# Antibody mutations at the FliT interface

The target is the flagellar protein FliT from Gammaproteobacteria. Its site is a helical surface mixing charged, polar and hydrophobic side chains, and the binder is an antibody Fv.

Target sequence: MSVIPASFTSLVRTRRSLEKAYQSGDWESVREVDVLLGDCLNRAFDDSDRDTTVLIEELEKVLRLYANIVSTLPVQGVAADLKIGNTLQNNPPLD

Starting design: VH: QVQLQQSGPRLVRPSQTLSLTCAISGDSVTSVTYGWSWIRQSPSRGLEWLGRTSYRSRWRNDYAVSVKSRITVNPDTSRNQFTLQLNSVTPEDTALYYCARDDQIKDALDIWGQGTLVTVSS VL: QSALTQPASVSGSPGQSITISCTGTSSDDDGEAQFSWYQQHPDKAPKVLLYEDSSRASGVSSRFSGSKSGNTASLTISGLQAEDQADYHCSSGFFDTGRVFGGGTKLTVL

In silico complex, binder last:
């Protein structure tokens, strides 16, 4: 029925890019993707055509990925530099 | 009013390095949501994306496989511009070269330079 | 490293609608690719028309519309006008990969 919003597609693609960087141990790419992910989240949640159920499911994947990133980083400072990771840990979405 | 203004030589000899500059006005080369791309166009190959420089936490370069061994895209933050260097050119590198702003979230080239026809010939 | 296939040319009469297709050939085309479309008049730089499959760039007429089905993107121009005679290019890319273009389509308005 409804078309998948472009903002949601961009969010999923960006989360997958972050996951790929994390799985390959490419921490510089993790930092780079982290910068964009915040804008992608804001666009998806501000999109009037959003499917809230699907968006919440994607947000849960994002939160789990960041929890993994934070818990498995061996080097001090990298987790502290992540803007979205810090925001999500301190102010988790309640929807 | 974001504008991209290209400059550089129009004739390059085979085996030399092609160098072009793209000056940015109305935006910053360090803007984190944009990358800065070079594209070329020839009758035989149409539009061909060559590479991009972008800044988020560090400078990152992405290059097309076809030119990866010969290309460098460099930002210049003090002059708010970026450059293309393509080494070891051949007549097959003769093309109309464009710079473009690459919206990294929407995945589109939303602002283009005016184009520079570069001829590779002896 | 997906190649994008466009018809070499299409034509239509003023007032008609025409559609230009753009098909990816990569096996990793699972509906995640997003396409942009560019209009190019002779001796001019390309101008973005559509991004994210169907979103119009600022100042682009609502006569231009886009859609995607599977790995095929479509640009539709309704109410065809003489000024629409140009080359049209589709493209796909992402910030952590490269970008590719289709071969381009020459639109002739008869």
């Amino acid at each position: 029925m409804s078309v998948i919003p472009a903002s949601f597609t961009s969010l999923v693609r960006t989360r997958r890019s972050l996951e790929k960087a994390y799985q390959s141990g490419d921490w510089e790419s993790v930092r780079e993707v982290d910068v964009l992910l915040g804008d992608c989240l804001n666009r998806a949640f501000d999109d009037s055509d959003r499917d809230t159920t699907v968006l919440i499911e994607e947000l849960e994947k994002v939160l789990r990925l960041y929890a993994n990133i934070v818990s498995t980083l061996p080097v001090q400072g990298v987790a502290a530099d992540l803007k979205i990771g810090n925001t999500l840990q301190n102010n988790p979405p309640l929807d | 009013q974001v504008q991209l203004q290209q400059s550089g030589p129009r004739l390059v000899r085979p085996s030399q390095t092609l160098s072009l500059t793209c000056a940015i006005s109305g935006d910053s080369v360090t803007s984190v949501t944009y990358g800065w791309s070079w594209i070329r166009q020839s009758p035989s190959r149409g539009l061909e994306w060559l590479g991009r420089t972008s800044y988020r936490s560090r400078w990152r370069n992405d290059y097309a496989v076809s030119v990866k061994s010969r290309i460098t895209v460099n930002p210049d933050t003090s002059r708010n511009q970026f450059t293309l260097q393509l080494n070891s050119v051949t007549p097959e590198d003769t093309a109309l070269y464009y710079c473009a702003r690459d919206d990294q979230i929407k995945d589109a080239l939303d602002i283009w330079g005016q184009g520079t026809l570069v001829t590779v010939s002896s | 490293q997906s190649a994008l296939t466009q018809p070499a040319s299409v034509s239509g009469s003023p007032g008609q609608s025409i559609t230009i297709s753009c098909t990816g050939t990569s096996s990793d085309d699972d509906g995640e690719a997003q396409f942009s479309w560019y209009q190019q008049h002779p001796d001019k730089a390309p101008k973005v028309l559509l991004y994210e499959d169907s979103s119009r760039a600022s100042g682009v007429s609502s006569r231009f519309s886009g859609s995607k089905s599977g790995n095929t993107a479509s640009l539709t121009i309704s109410g065809l006008q003489a000024e629409d005679q140009a080359d049209y290019h589709c493209s796909s890319g992402f910030f952590d990969t490269g970008r590719v273009f289709g071969g381009g389509t020459k639109l002739t308005v008869l």

Numbering runs sequentially along each chain and follows no antibody convention. The FliT site includes basic R13, R16 and R43, acidic E28 and E32, and nonpolar V33, V35 and L36.

All structures and binding effects here are computed, not measured. Each mutant is built on and compared with the incumbent, the best design so far.

## Light-chain A33W

What happens when tryptophan replaces this alanine in CDR-L1?

Prediction: A33W is expected to give a weaker binder. The alanine only grazes FliT R13, and the mutant has no reliable modelled pose. The large indole ring may not fit here, though the contacts do not establish that.

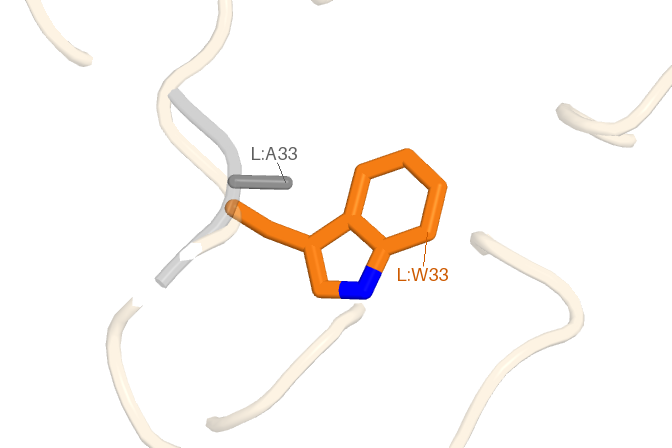
Light-chain A33W, with the old side chain gray and the new one orange; target residues, blue in close-ups, are too distant to be drawn here. Each close-up shows one of several predicted models, with close polar atoms joined by dashes; the text follows the consensus of the predictions, so the two can differ.

## Heavy-chain D107K

How does a charge reversal in CDR-H3 fare?

Prediction: D107K is predicted to be very harmful. The aspartate forms a salt bridge with FliT R13, while the lysine mutant cannot be placed with confidence. A positive charge facing that arginine plausibly turns attraction into repulsion.

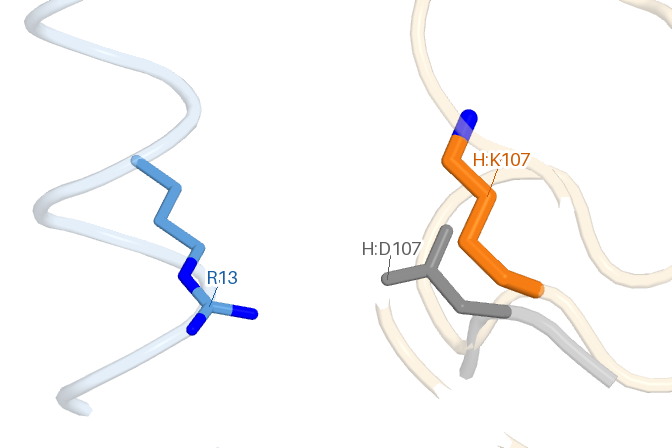
Heavy-chain D107K beside FliT R13.

## Light-chain Q34I

What if this CDR-L1 glutamine becomes isoleucine?

Prediction: Q34I is predicted to be harmless but no improvement, so the incumbent stays. Glutamine rests against FliT T9 and hydrogen-bonds to S10 and R13; isoleucine simply packs against T9 and S10. Elsewhere, heavy-chain I105 gains contact with FliT L36, while salt bridges vanish between heavy-chain D107 and FliT R13 and between light-chain E32 and FliT R16. Added packing may offset the polar losses.

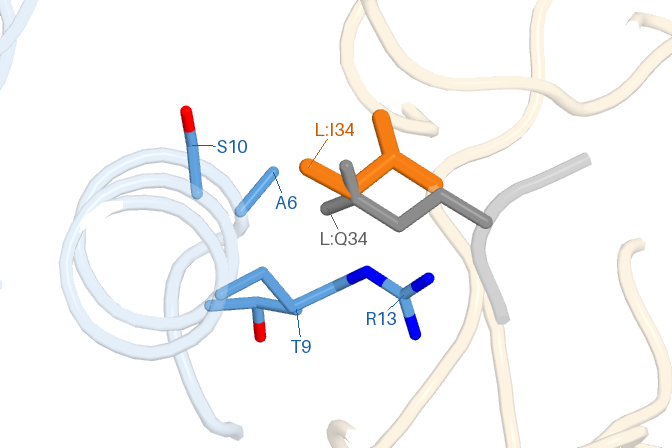
Light-chain Q34I with FliT A6, T9, S10 and R13.

## Light-chain D96F

What does phenylalanine do in place of this CDR-L3 aspartate?

Prediction: A weaker binder is expected from D96F. Aspartate hydrogen-bonds to FliT S17, which a phenyl ring cannot do in the same way. That loss or the extra bulk could be responsible, but the mutant's pose is uncertain.

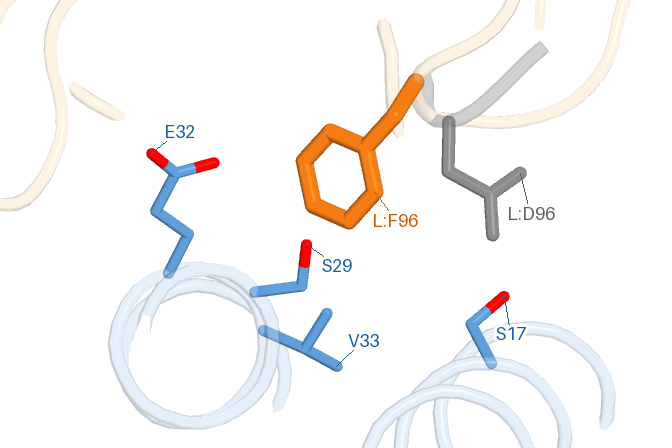
Light-chain D96F with FliT S17, S29, E32 and V33.

## Light-chain E32L+F35V

How do leucine and valine perform together in CDR-L1?

Prediction: E32L+F35V is predicted to be helpful, and this mutant becomes the incumbent. The glutamate lies against FliT R13 and R16, with a backbone hydrogen bond to the former and a salt bridge to the latter. Leucine gives up those bonds but keeps the packing and extends it to FliT T9, perhaps suiting the arginines' nonpolar stems.

Light-chain D30 takes over the bridge to FliT R16, light-chain F94 gains contact with FliT T14, and light-chain Q34 loses its hydrogen bond to FliT R13. Neither residue at light-chain position 35 touches the target consistently, yet F35V could reshape the loop, so the credit belongs to the pair.

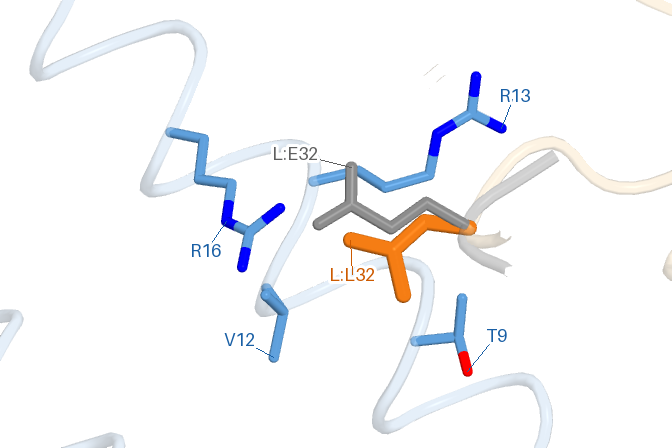
Light-chain E32L with FliT T9, V12, R13 and R16.

## Light-chain L32E+F94P

What follows from restoring the CDR-L1 glutamate while putting proline into CDR-L3?

Prediction: L32E+F94P is expected to be a much weaker binder. In the incumbent, the leucine touches FliT T9, R13 and R16, and the phenylalanine lies against R13 and T14. No dependable pose emerges once both change. Packing around R13 probably suffers, but this mutant alone cannot apportion the blame.

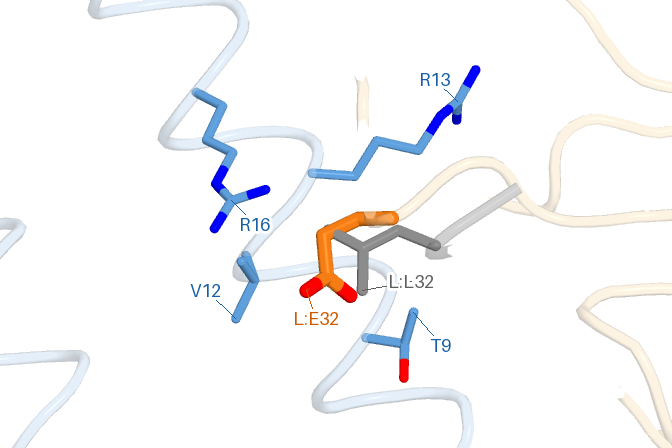
Light-chain L32E with FliT T9, V12, R13 and R16.

## Light-chain F95Q

What is the effect of trading this CDR-L3 phenylalanine for glutamine?

Prediction: F95Q is predicted to be harmful. The ring sits against FliT T14, V33 and L36. Glutamine keeps L36 and hydrogen-bonds to T14, but loses V33. Hydrogen bonds from light-chain Q34 to FliT S10 and light-chain D96 to FliT S17 also disappear. The new polar bond seems a poor exchange for covering a largely hydrophobic patch.

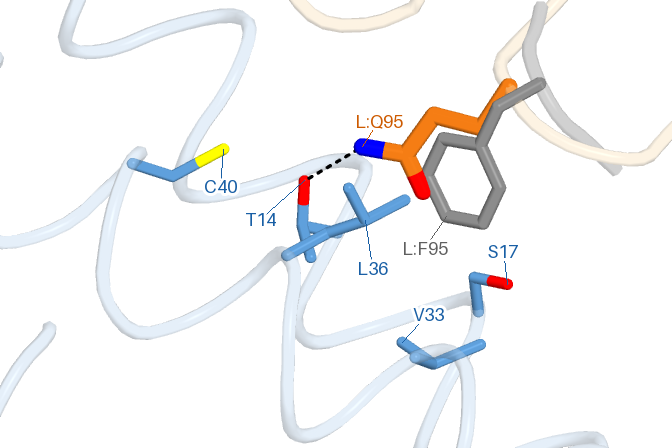
Light-chain F95Q with FliT T14, S17, V33, L36 and C40.

## Light-chain F94P

How does this CDR-L3 proline fare on its own?

Prediction: A much weaker binder is expected from F94P, even with light-chain L32 retained. The ring that meets FliT R13 and T14 is gone, and no trustworthy pose remains. Proline also restricts the backbone, so both lost packing and a distorted loop could contribute.

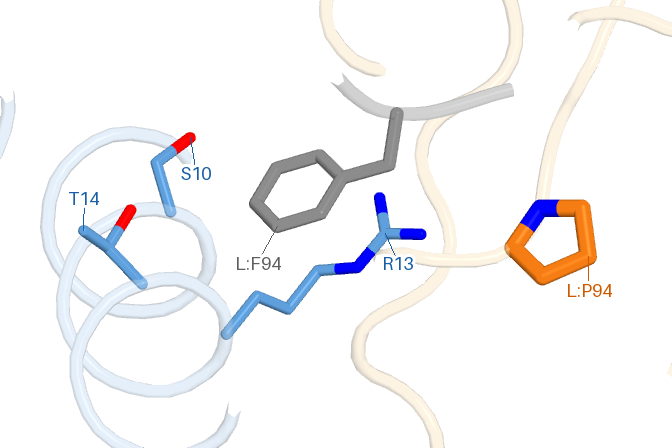
Light-chain F94P laid onto the earlier design's pose, with FliT S10, R13 and T14.

## Heavy-chain V32Q + light-chain F95D

What comes of pairing glutamine in CDR-H1 with aspartate in CDR-L3?

Prediction: Together, V32Q+F95D are predicted to be very harmful. Heavy-chain V32 contacts FliT V35, and light-chain F95 covers FliT T14, V33 and L36. The mutant's placement is unresolved. Burying polar or charged groups against these surfaces is probably costly, though the two effects cannot be separated.

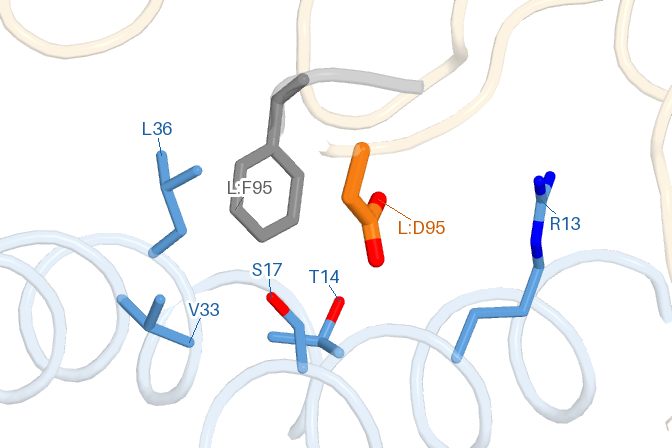
Light-chain F95D laid onto the earlier design's pose, with FliT R13, T14, S17, V33 and L36.

## Heavy-chain R58K

What changes when lysine stands in for this CDR-H2 arginine?

Prediction: R58K is expected to make a far weaker binder. Arginine packs against FliT E28 and E32 and forms salt bridges with both. Lysine keeps the charge yet yields no convincing pose, suggesting that the broad guanidinium group is needed to span the two glutamates.

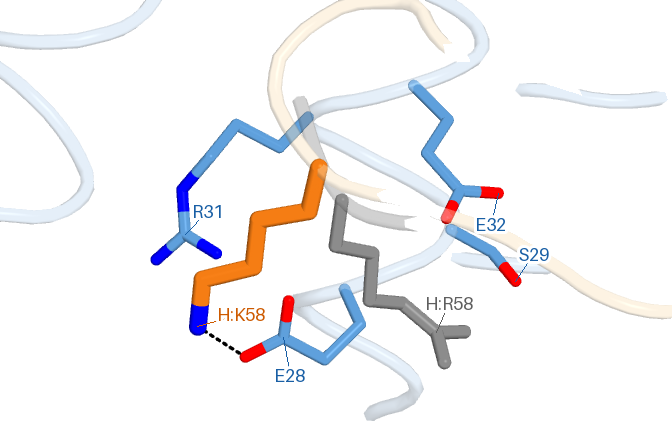
Heavy-chain R58K with FliT E28, S29, R31 and E32.

## Light-chain F94D

How does aspartate compare with phenylalanine at this CDR-L3 position?

Prediction: F94D is predicted to be severely harmful. Aspartate could in principle pair with FliT R13, but no reliable pose supports that. With proline also faring badly, the likely common cause is losing the ring's packing against FliT R13 and T14.

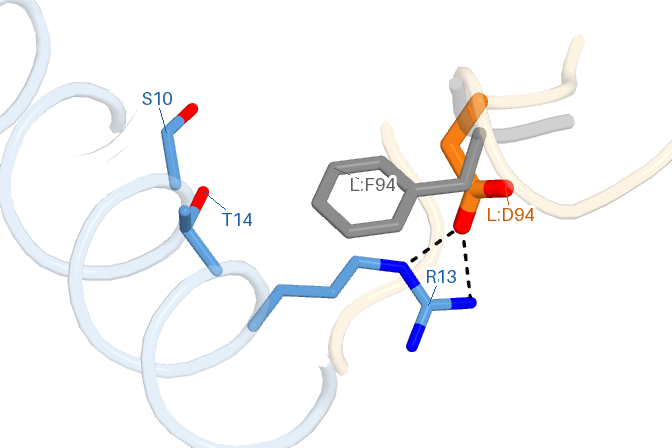
Light-chain F94D with FliT S10, R13 and T14.

## Heavy-chain A108N

What if this CDR-H3 alanine becomes asparagine?

Prediction: A108N is expected to give a stronger binder and joins the incumbent. Neither residue makes lasting contact with the target, but heavy-chain R60 gains a hydrogen bond to FliT S29. The effect may be indirect, through loop shape or the antibody's seating; the contacts leave the mechanism open.

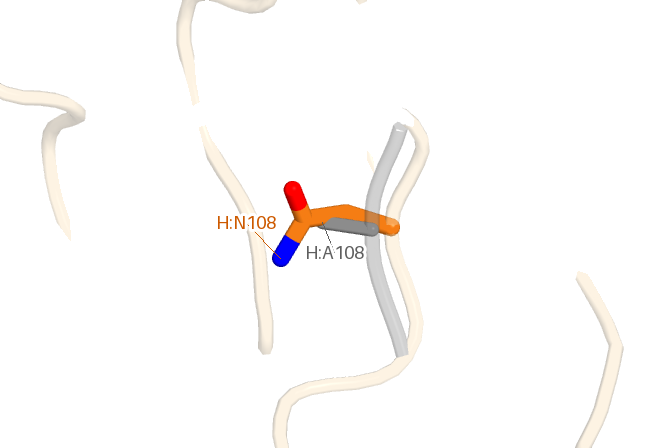
Heavy-chain A108N, with no FliT residue near enough to be drawn.

## Light-chain F95I

What does isoleucine do in place of this CDR-L3 phenylalanine?

Prediction: The F95I mutant is expected to be a much weaker binder. It lacks the ring that covers FliT T14, V33 and L36, and cannot be positioned reliably. Hydrophobicity alone appears insufficient: alongside the glutamine and aspartate mutants, this points to a need for phenylalanine's reach and flat shape.

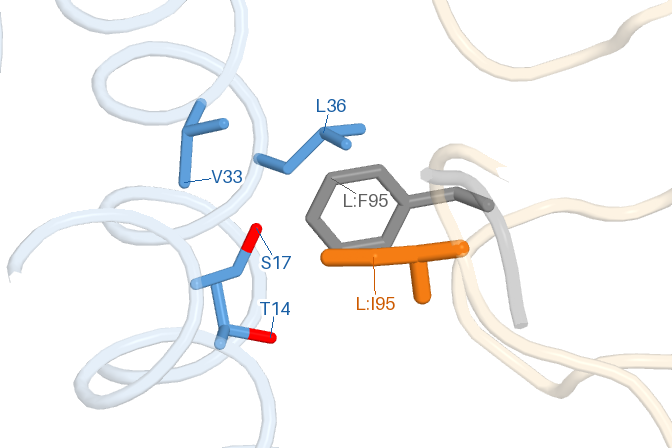
Light-chain F95I with FliT T14, S17, V33 and L36.

## Light-chain F94P, with heavy-chain N108 present

How does the proline mutation behave in the updated incumbent?

Prediction: F94P is again predicted to be very harmful. The ring against FliT R13 and T14 is removed and the pose becomes uncertain. Heavy-chain A108N apparently cannot compensate.

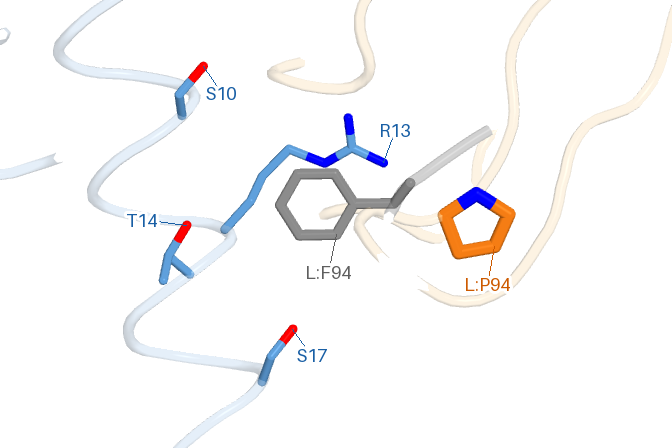
Light-chain F94P laid onto the earlier design's pose, with FliT S10, R13, T14 and S17.

## Light-chain T97R

What happens when arginine replaces this CDR-L3 threonine?

Prediction: T97R is predicted to be helpful and is carried forward. Threonine has no persistent target contact, whereas arginine brings its positive charge near FliT R13, normally an unfavorable arrangement. Heavy-chain I105 gains packing against FliT L36, which may help, but the contacts do not fully explain the improvement.

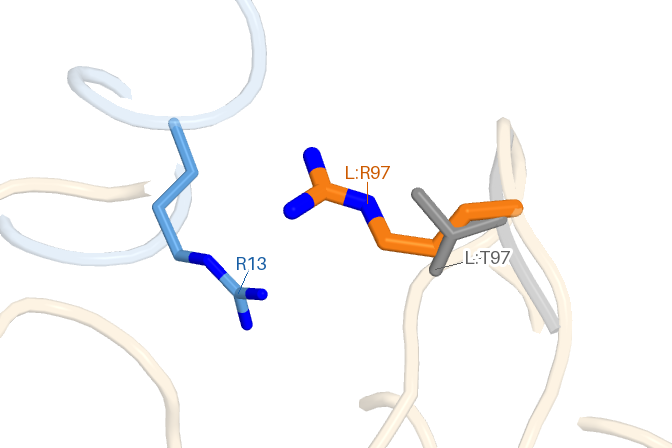
Light-chain T97R beside FliT R13.

## The resulting design

The best design carries light-chain E32L+F35V+T97R and heavy-chain A108N. It is expected to be a much stronger binder than the start, and its interface is modelled with confidence.

Final design: VH: QVQLQQSGPRLVRPSQTLSLTCAISGDSVTSVTYGWSWIRQSPSRGLEWLGRTSYRSRWRNDYAVSVKSRITVNPDTSRNQFTLQLNSVTPEDTALYYCARDDQIKDNLDIWGQGTLVTVSS VL: QSALTQPASVSGSPGQSITISCTGTSSDDDGLAQVSWYQQHPDKAPKVLLYEDSSRASGVSSRFSGSKSGNTASLTISGLQAEDQADYHCSSGFFDRGRVFGGGTKLTVL

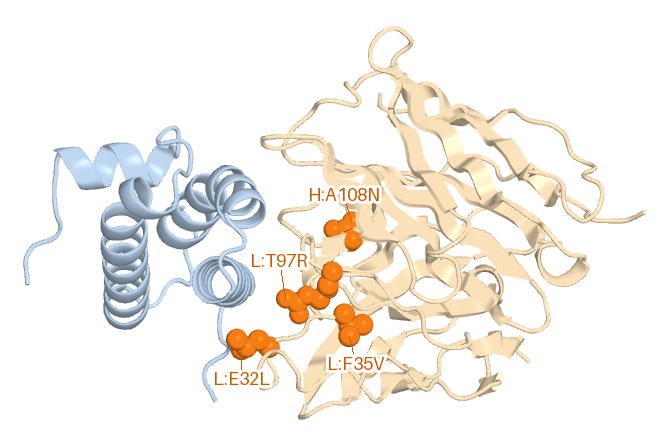
The whole final complex, with FliT pale blue, the binder pale orange and side chains that differ from the start as orange spheres.

## What does FliT want from a binder?

The predictions favor aromatic rings in CDR-L3: light-chain F94 against FliT R13 and T14, and light-chain F95 across FliT T14, S17, V33 and L36. Beside them, light-chain D96 supplies a hydrogen bond to FliT S17.

They also favor complementary charges around this center. Heavy-chain R58 bridges FliT E28 and E32, with heavy-chain R56 and R60 also engaging the latter. In the final model, light-chain D29, D30 and E52 pair with FliT R13, R16 and R43, respectively. Of these charged positions, only heavy-chain R58 is tested by mutation.

Nonpolar light-chain L32 and V35 are favored as a pair, while heavy-chain N108 and light-chain R97 may help indirectly. Light-chain position 34 tolerates glutamine or isoleucine in the starting design.

The predictions argue against replacing either CDR-L3 ring, putting bulky aromatics at light-chain positions 33 or 96, and using lysine at heavy-chain positions 58 or 107.